# Reshaping a minibinder against an SDR family oxidoreductase

The target is an SDR family NAD(P)-dependent oxidoreductase from Paenibacillaceae, possibly just one domain of it.

Target sequence: MRKTVLITGVSGGIGKELADRFAKGGHNIVLVARSESKTIELAQEYRKKYGIQATVIAKDVAATGVPEEIYTELKEKGISVDYLVNNAGFGLFGTF

Starting binder: SPSAKERAKEFLDNLKEQLEKTEGPPPVEPLKDFLEALAKKYDDPEIKEKAKETMDVISKKFEN

The predicted pose of the binder on its target:
């Protein structure tokens, strides 16, 4: 199975550059960013262009409780994350 | 822009730190592609040096 990378801060700039390279490399991606519409458009582009799974989490990863919400959502969706790139400065998979 | 360059330097420091802590092999090919692209985009000596340092961590730790 393809490896899955979770990348925070993908709304633009460095995070988007990194996401582009992982998507081009055929990785499934969990995209975490505050802007829902821009992130959905990016996920759609990756699905069409590279045939990968792209999951959108439109949340501010720095907000209280959000890392736990992300963990729960991924578990409910059956998504295992192999790599974490924390562009926003917080660990996403800390203990509850 | 100067702000974008500073964010790139900070990101490279964070990425290097993550790679140094990781026990399993990272996705080497896309990371190398990213590092090369970043160094070209920001024609900045410090960004080029940090990208090279991060690439060296990948090579030394995961490709030997």

All structures and binding outcomes here are model predictions, not laboratory measurements.

## The second helix and the loop before it

The first trial puts arginine in place of the binder's Lys41, and the model rates the result more likely to bind. Both side chains form a salt bridge with target Glu17, but arginine's broad, charged tip may pair better with the carboxylate. Binder Leu19 and Pro26 also gain packing against target Tyr83. This design becomes the parent, the best so far and the base for further swaps.

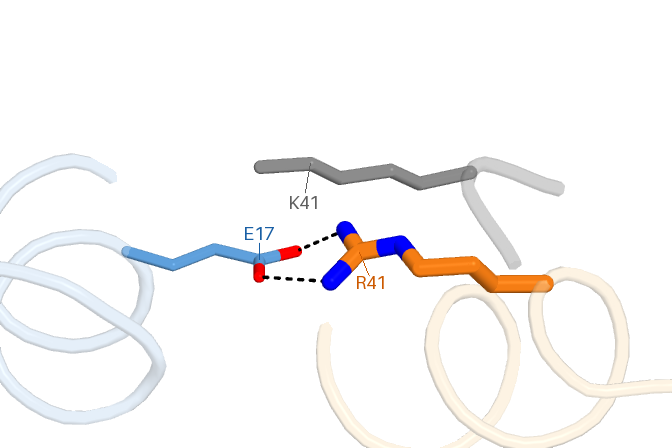
Arginine in place of Lys41 near target Glu17, with the old side chain gray, the new one orange and target residues blue. Dashes in these pictures mark polar contacts in a single prediction; the discussion ignores those that don't recur across predictions.

Valine in place of Thr22, in the binder's loop, leaves binding about as likely, by the model. Threonine only grazes target Tyr83, while valine packs against it. The extra nonpolar contact brings no clear benefit, so the parent stands.

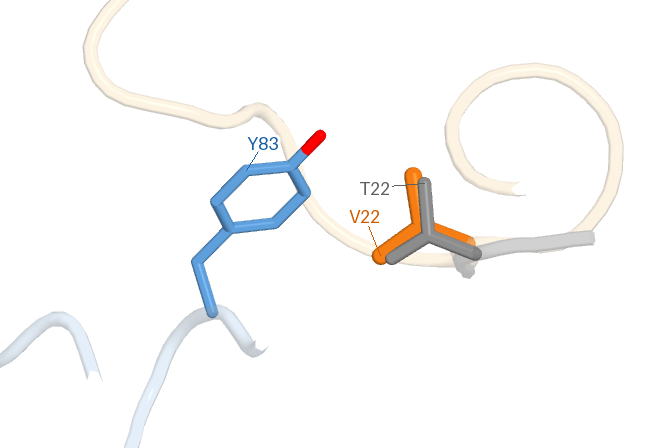
Valine in place of Thr22, beside target Tyr83.

## The first helix and the nonpolar patch

With alanine in place of Glu10, the binder is predicted to be more likely to bind. The glutamate brushes target Phe90, and alanine makes no lasting contact. Removing a charge beside an aromatic ring may help the first helix settle: binder Asn14 gains a hydrogen bond to the backbone of target Asn86, though binder Phe11 loses its packing on target Val85. Ala10 is carried forward.

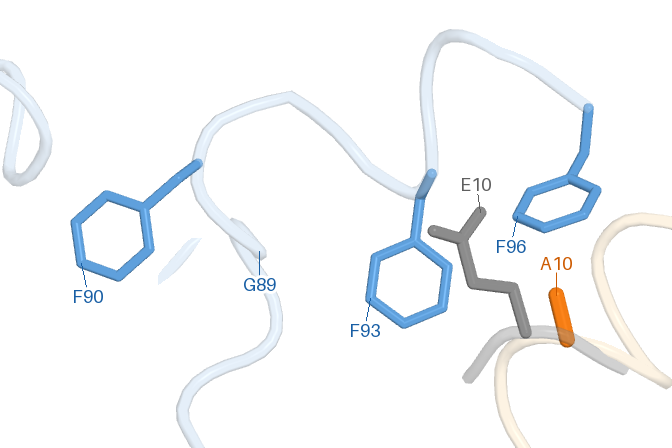
Alanine in place of Glu10, with target Gly89, Phe90, Phe93 and Phe96.

The next trial pairs leucine in place of Arg7 with tyrosine in place of Phe11, and the predicted chance of binding holds about level. Leu7 packs on target Phe90, where arginine only skimmed target Ile14. Tyr11 keeps phenylalanine's contacts with target Ile14 and Asn87, trades Leu18 for Phe90, and hydrogen-bonds to Asn87. Neither swap is kept.

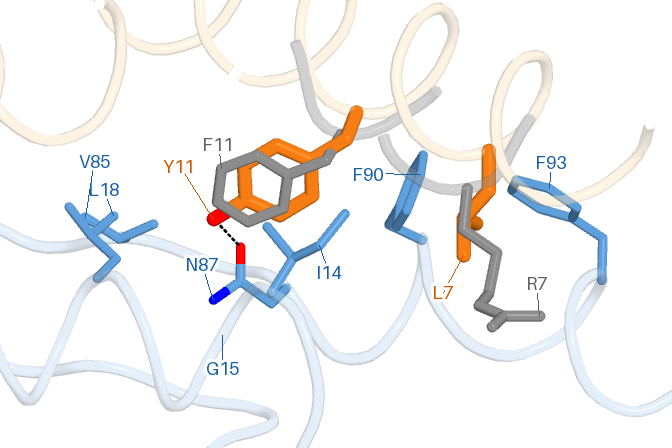
Leucine in place of Arg7 and tyrosine in place of Phe11, near target Ile14, Leu18, Asn87 and Phe90.

Tryptophan in place of Phe11, together with serine in place of Ala37, makes binding less likely, by the model. Trp11 still packs on target Ile14 and Leu18, and its contact with Asn87 becomes a hydrogen bond. On the second helix, Ser37 hydrogen-bonds to target Arg21, which alanine hardly reached, and binder Asp33 gains a salt bridge to that arginine. These contacts don't explain the decline, and neither swap can be singled out.

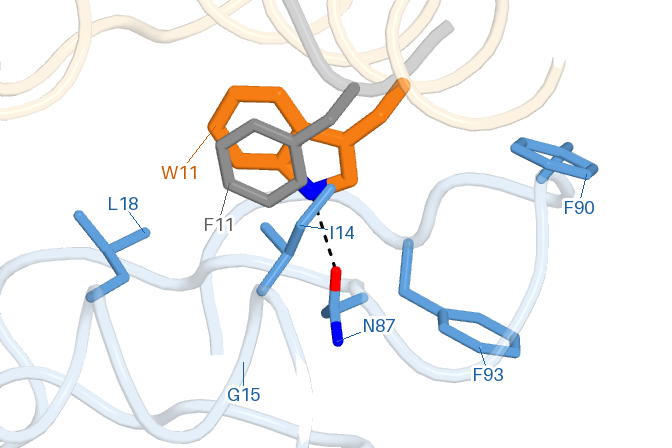
Tryptophan in place of Phe11, near target Ile14, Leu18 and Asn87.

Arginine in place of Phe34 leaves the binder far less likely to bind in the prediction. From the second helix, phenylalanine covers target Ile14, Glu17, Leu18 and Arg21; with arginine, the model cannot place the binder reliably. A positive charge probably fits poorly against nonpolar side chains and beside another arginine.

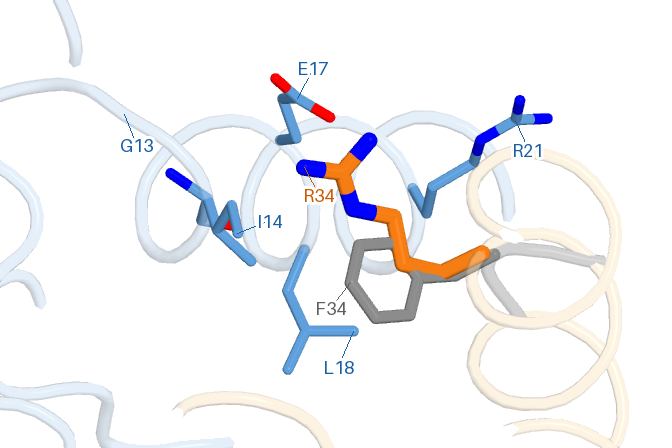
Arginine in place of Phe34, laid onto the parent's pose, near target Ile14, Glu17, Leu18 and Arg21.

Back on the first helix, the model finds a binder with methionine in place of Leu19 much less likely to bind. Both residues pack on target Tyr83, so the contacts leave the drop unexplained. Leucine's branched shape may support the binder's own fold better.

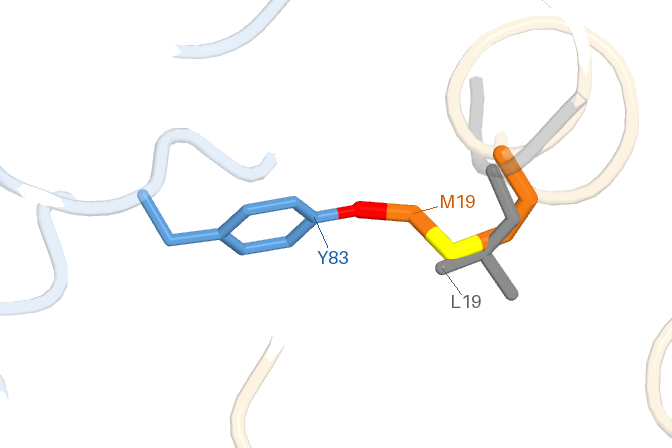
Methionine in place of Leu19, beside target Tyr83.

## The face toward the target's helix

Methionine in place of Pro26 and leucine in place of Phe34 together make binding more likely, by the model. In the loop, proline's packing on target Tyr83 gives way to light contact with Tyr83 and Leu84. Leu34 keeps target Leu18 and Arg21 but lets go of Ile14 and Glu17.

Meanwhile, binder Leu31 picks up target Leu18 and binder Leu38 picks up target Ile14, while binder Leu19 and Pro27 lose some contacts. The smaller residue at 34 may let its neighbors close in, but the credit belongs to the pair, and both swaps enter the parent.

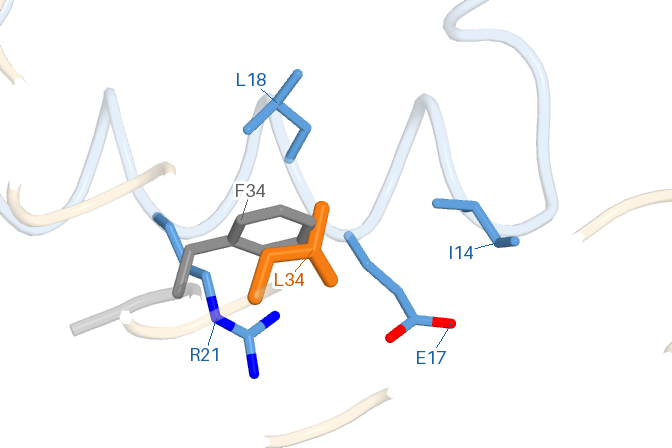
Leucine in place of Phe34, with target Ile14, Glu17, Leu18 and Arg21.

Put arginine in place of Leu38, and the modelled likelihood of binding falls steeply. Leucine rests on target Ile14, whereas the arginine variant has no dependable bound arrangement. As at position 34, a charge seems to disrupt nonpolar packing.

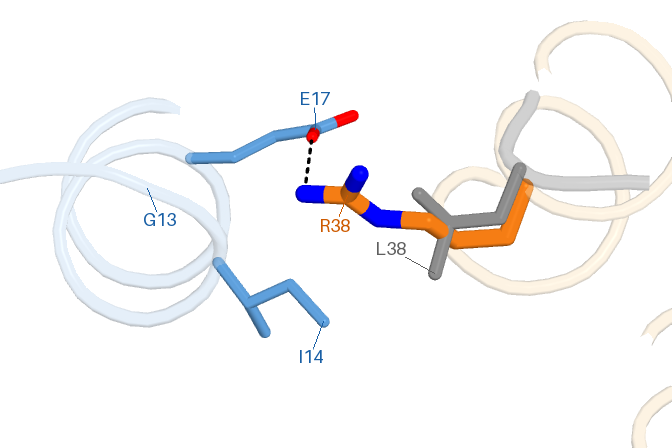
Arginine in place of Leu38, near target Gly13, Ile14 and Glu17.

A binder with leucine in place of Pro27 and glutamine in place of Pro30 is far less likely to bind, the model says. Position 27 still packs on target Phe22, His27 and Tyr83, and position 30 on target Arg21 and Phe22. Binder Pro25 even gains a backbone hydrogen bond to Tyr83. Proline restricts the backbone, so the loss may lie in a looser loop and helix start, though either swap could be responsible.

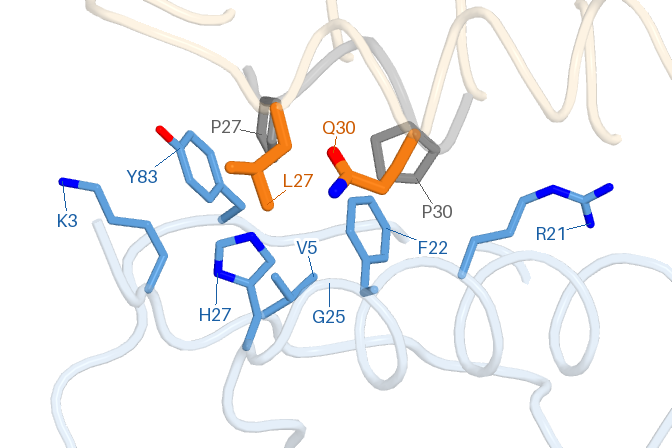
Leucine in place of Pro27 and glutamine in place of Pro30, near target Arg21, Phe22, His27 and Tyr83.

Asparagine in place of Leu31 produces a design the model considers much less likely to bind. Leucine lies against target Leu18 and Phe22, and without it no trustworthy complex emerges. A short polar amide is probably a poor partner for these greasy side chains, and it also favors helices less.

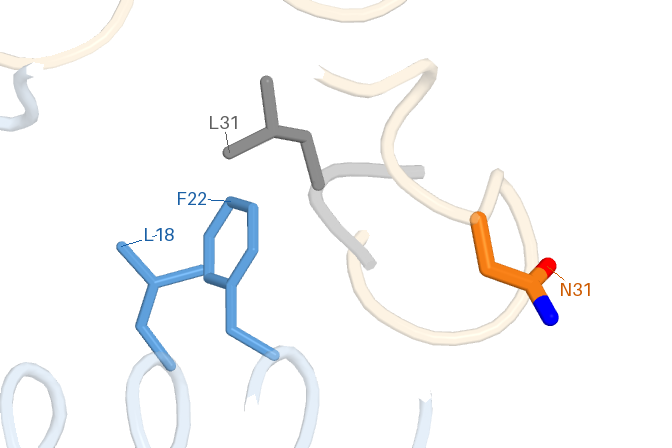
Asparagine in place of Leu31, laid onto the parent's pose, with target Leu18 and Phe22.

## The rim and the outer surface

On the third helix, isoleucine in place of Lys48 makes little difference to how likely the model finds binding. Neither residue holds a contact with the target, and the parent keeps its lysine.

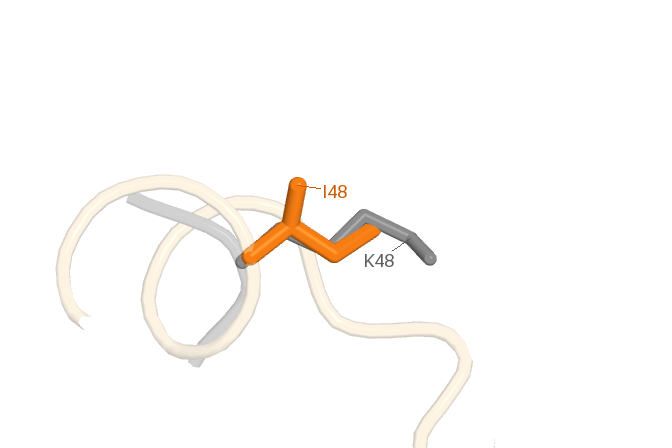
Isoleucine in place of Lys48, with no target residue close enough to draw.

Lysine in place of Arg41 restores the original residue and, by the model, makes the binder less likely to bind. The salt bridge to target Glu17 survives, but binder Leu31 loses its packing on target Leu18. This agrees with the first trial and suggests that arginine seats the second helix better.

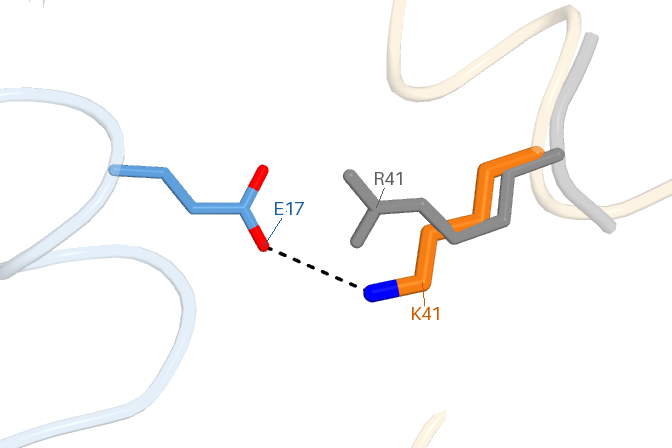
Lysine in place of Arg41, beside target Glu17.

Serine in place of Asp33, on the second helix, yields a binder that the model judges more likely to bind. Despite its complementary charge, aspartate makes only slight contact with target Arg21, while serine hydrogen-bonds to it. A well-placed hydroxyl may be worth more here than a loosely engaged charge. Ser33 joins the parent.

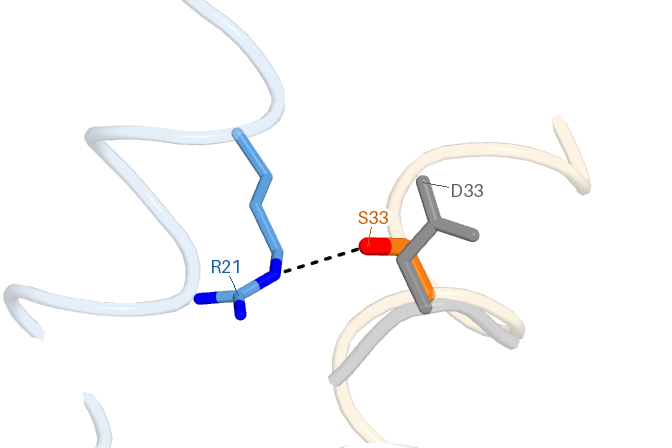
Serine in place of Asp33, beside target Arg21.

With aspartate in place of the binder's own Glu17, on the first helix, predicted binding is about as likely as before. Neither acid engages the target consistently, and the swap is not kept.

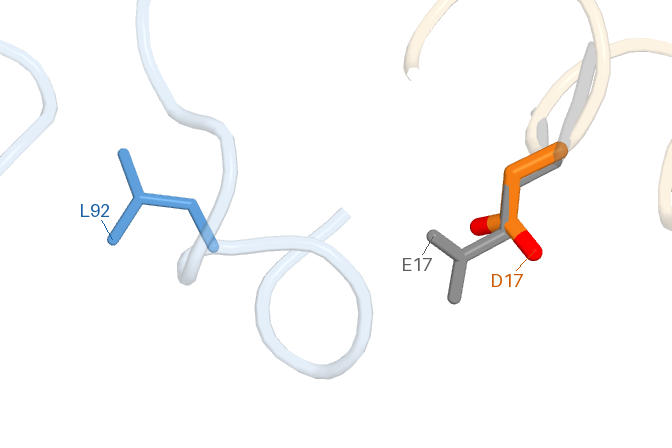
Aspartate in place of binder Glu17, with target Leu92.

Histidine in place of Arg41 lowers the modelled chance of binding. The salt bridge to target Glu17 disappears with nothing to replace it. Histidine is shorter and mostly uncharged at neutral pH, which probably makes it a poor substitute.

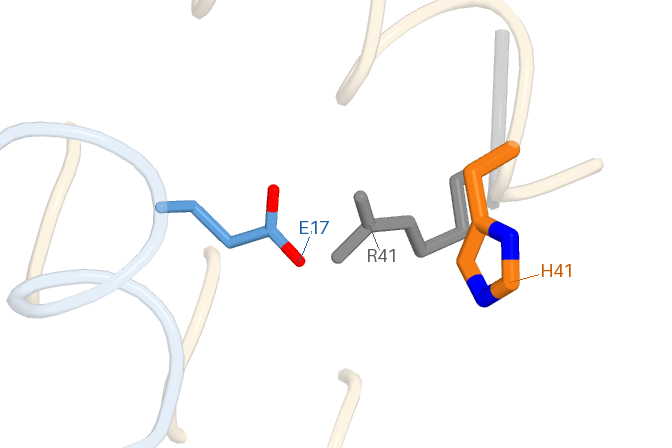
Histidine in place of Arg41, near target Glu17.

The model sees no real change in the likelihood of binding with alanine in place of Lys21. This first-helix position has no stable target contact either way, and the parent stays.

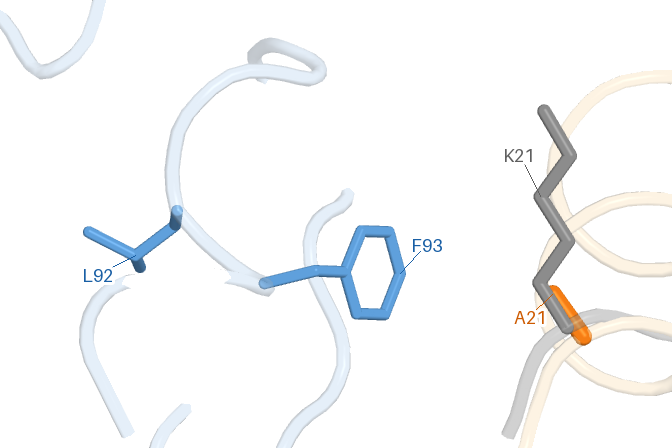
Alanine in place of Lys21, with target Leu92 and Phe93.

Arginine in place of Leu38 comes up again, now on the parent carrying Ser33, and the binder is far less likely to bind, by the model. This time arginine keeps leucine's contact with target Ile14 and adds a salt bridge to target Glu17, but binder Leu34 loses its hold on Ile14. Both attempts suggest that this spot needs a nonpolar side chain, even with an acid in reach.

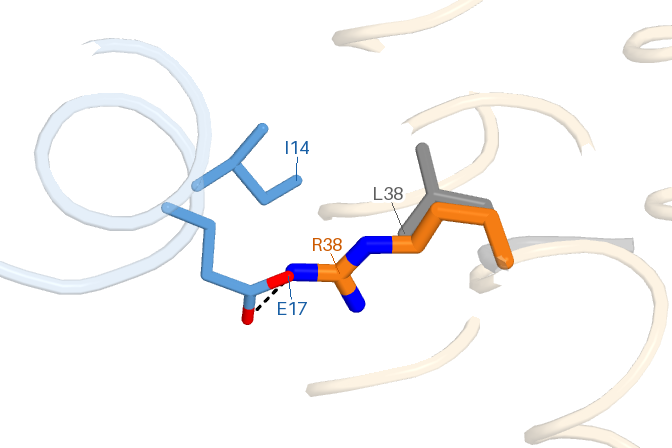
Arginine in place of Leu38, with target Ile14 and Glu17.

## The whole interface

The best design carries Ala10, Met26, Ser33, Leu34 and Arg41. By the model, it is far more likely to bind than the starting binder, and its interface is predicted with confidence.

Final binder: SPSAKERAKAFLDNLKEQLEKTEGPMPVEPLKSLLEALAKRYDDPEIKEKAKETMDVISKKFEN

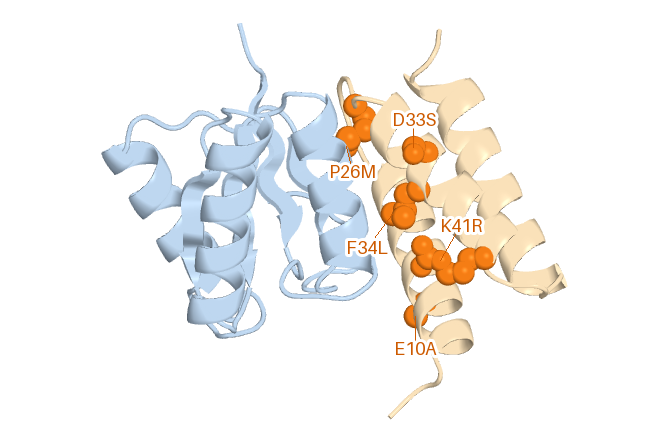
The final complex, with the target pale blue, the binder pale orange and side chains that differ from the start as orange spheres.

The predictions favor nonpolar cover for the target's Ile14, Leu18 and Phe22, supplied by binder Leu31, Leu34 and Leu38, with Phe11 also on Ile14. They favor keeping Pro27 and Pro30, which meet target Phe22 and its neighbors, and leucine over methionine at position 19.

Around that core, the model prefers arginine at 41 for target Glu17, serine at 33 for target Arg21, and alanine over glutamate at 10. Binder Asn14 and Gln18 hydrogen-bond to the backbone of target Asn86, though neither was varied, while positions 17, 21 and 48 tolerate the swaps tried. What the predictions disfavor is polar or charged side chains at 31, 34 or 38, and replacing both prolines together. An added hydrogen bond or salt bridge appears to count for little when it comes at the expense of that nonpolar core.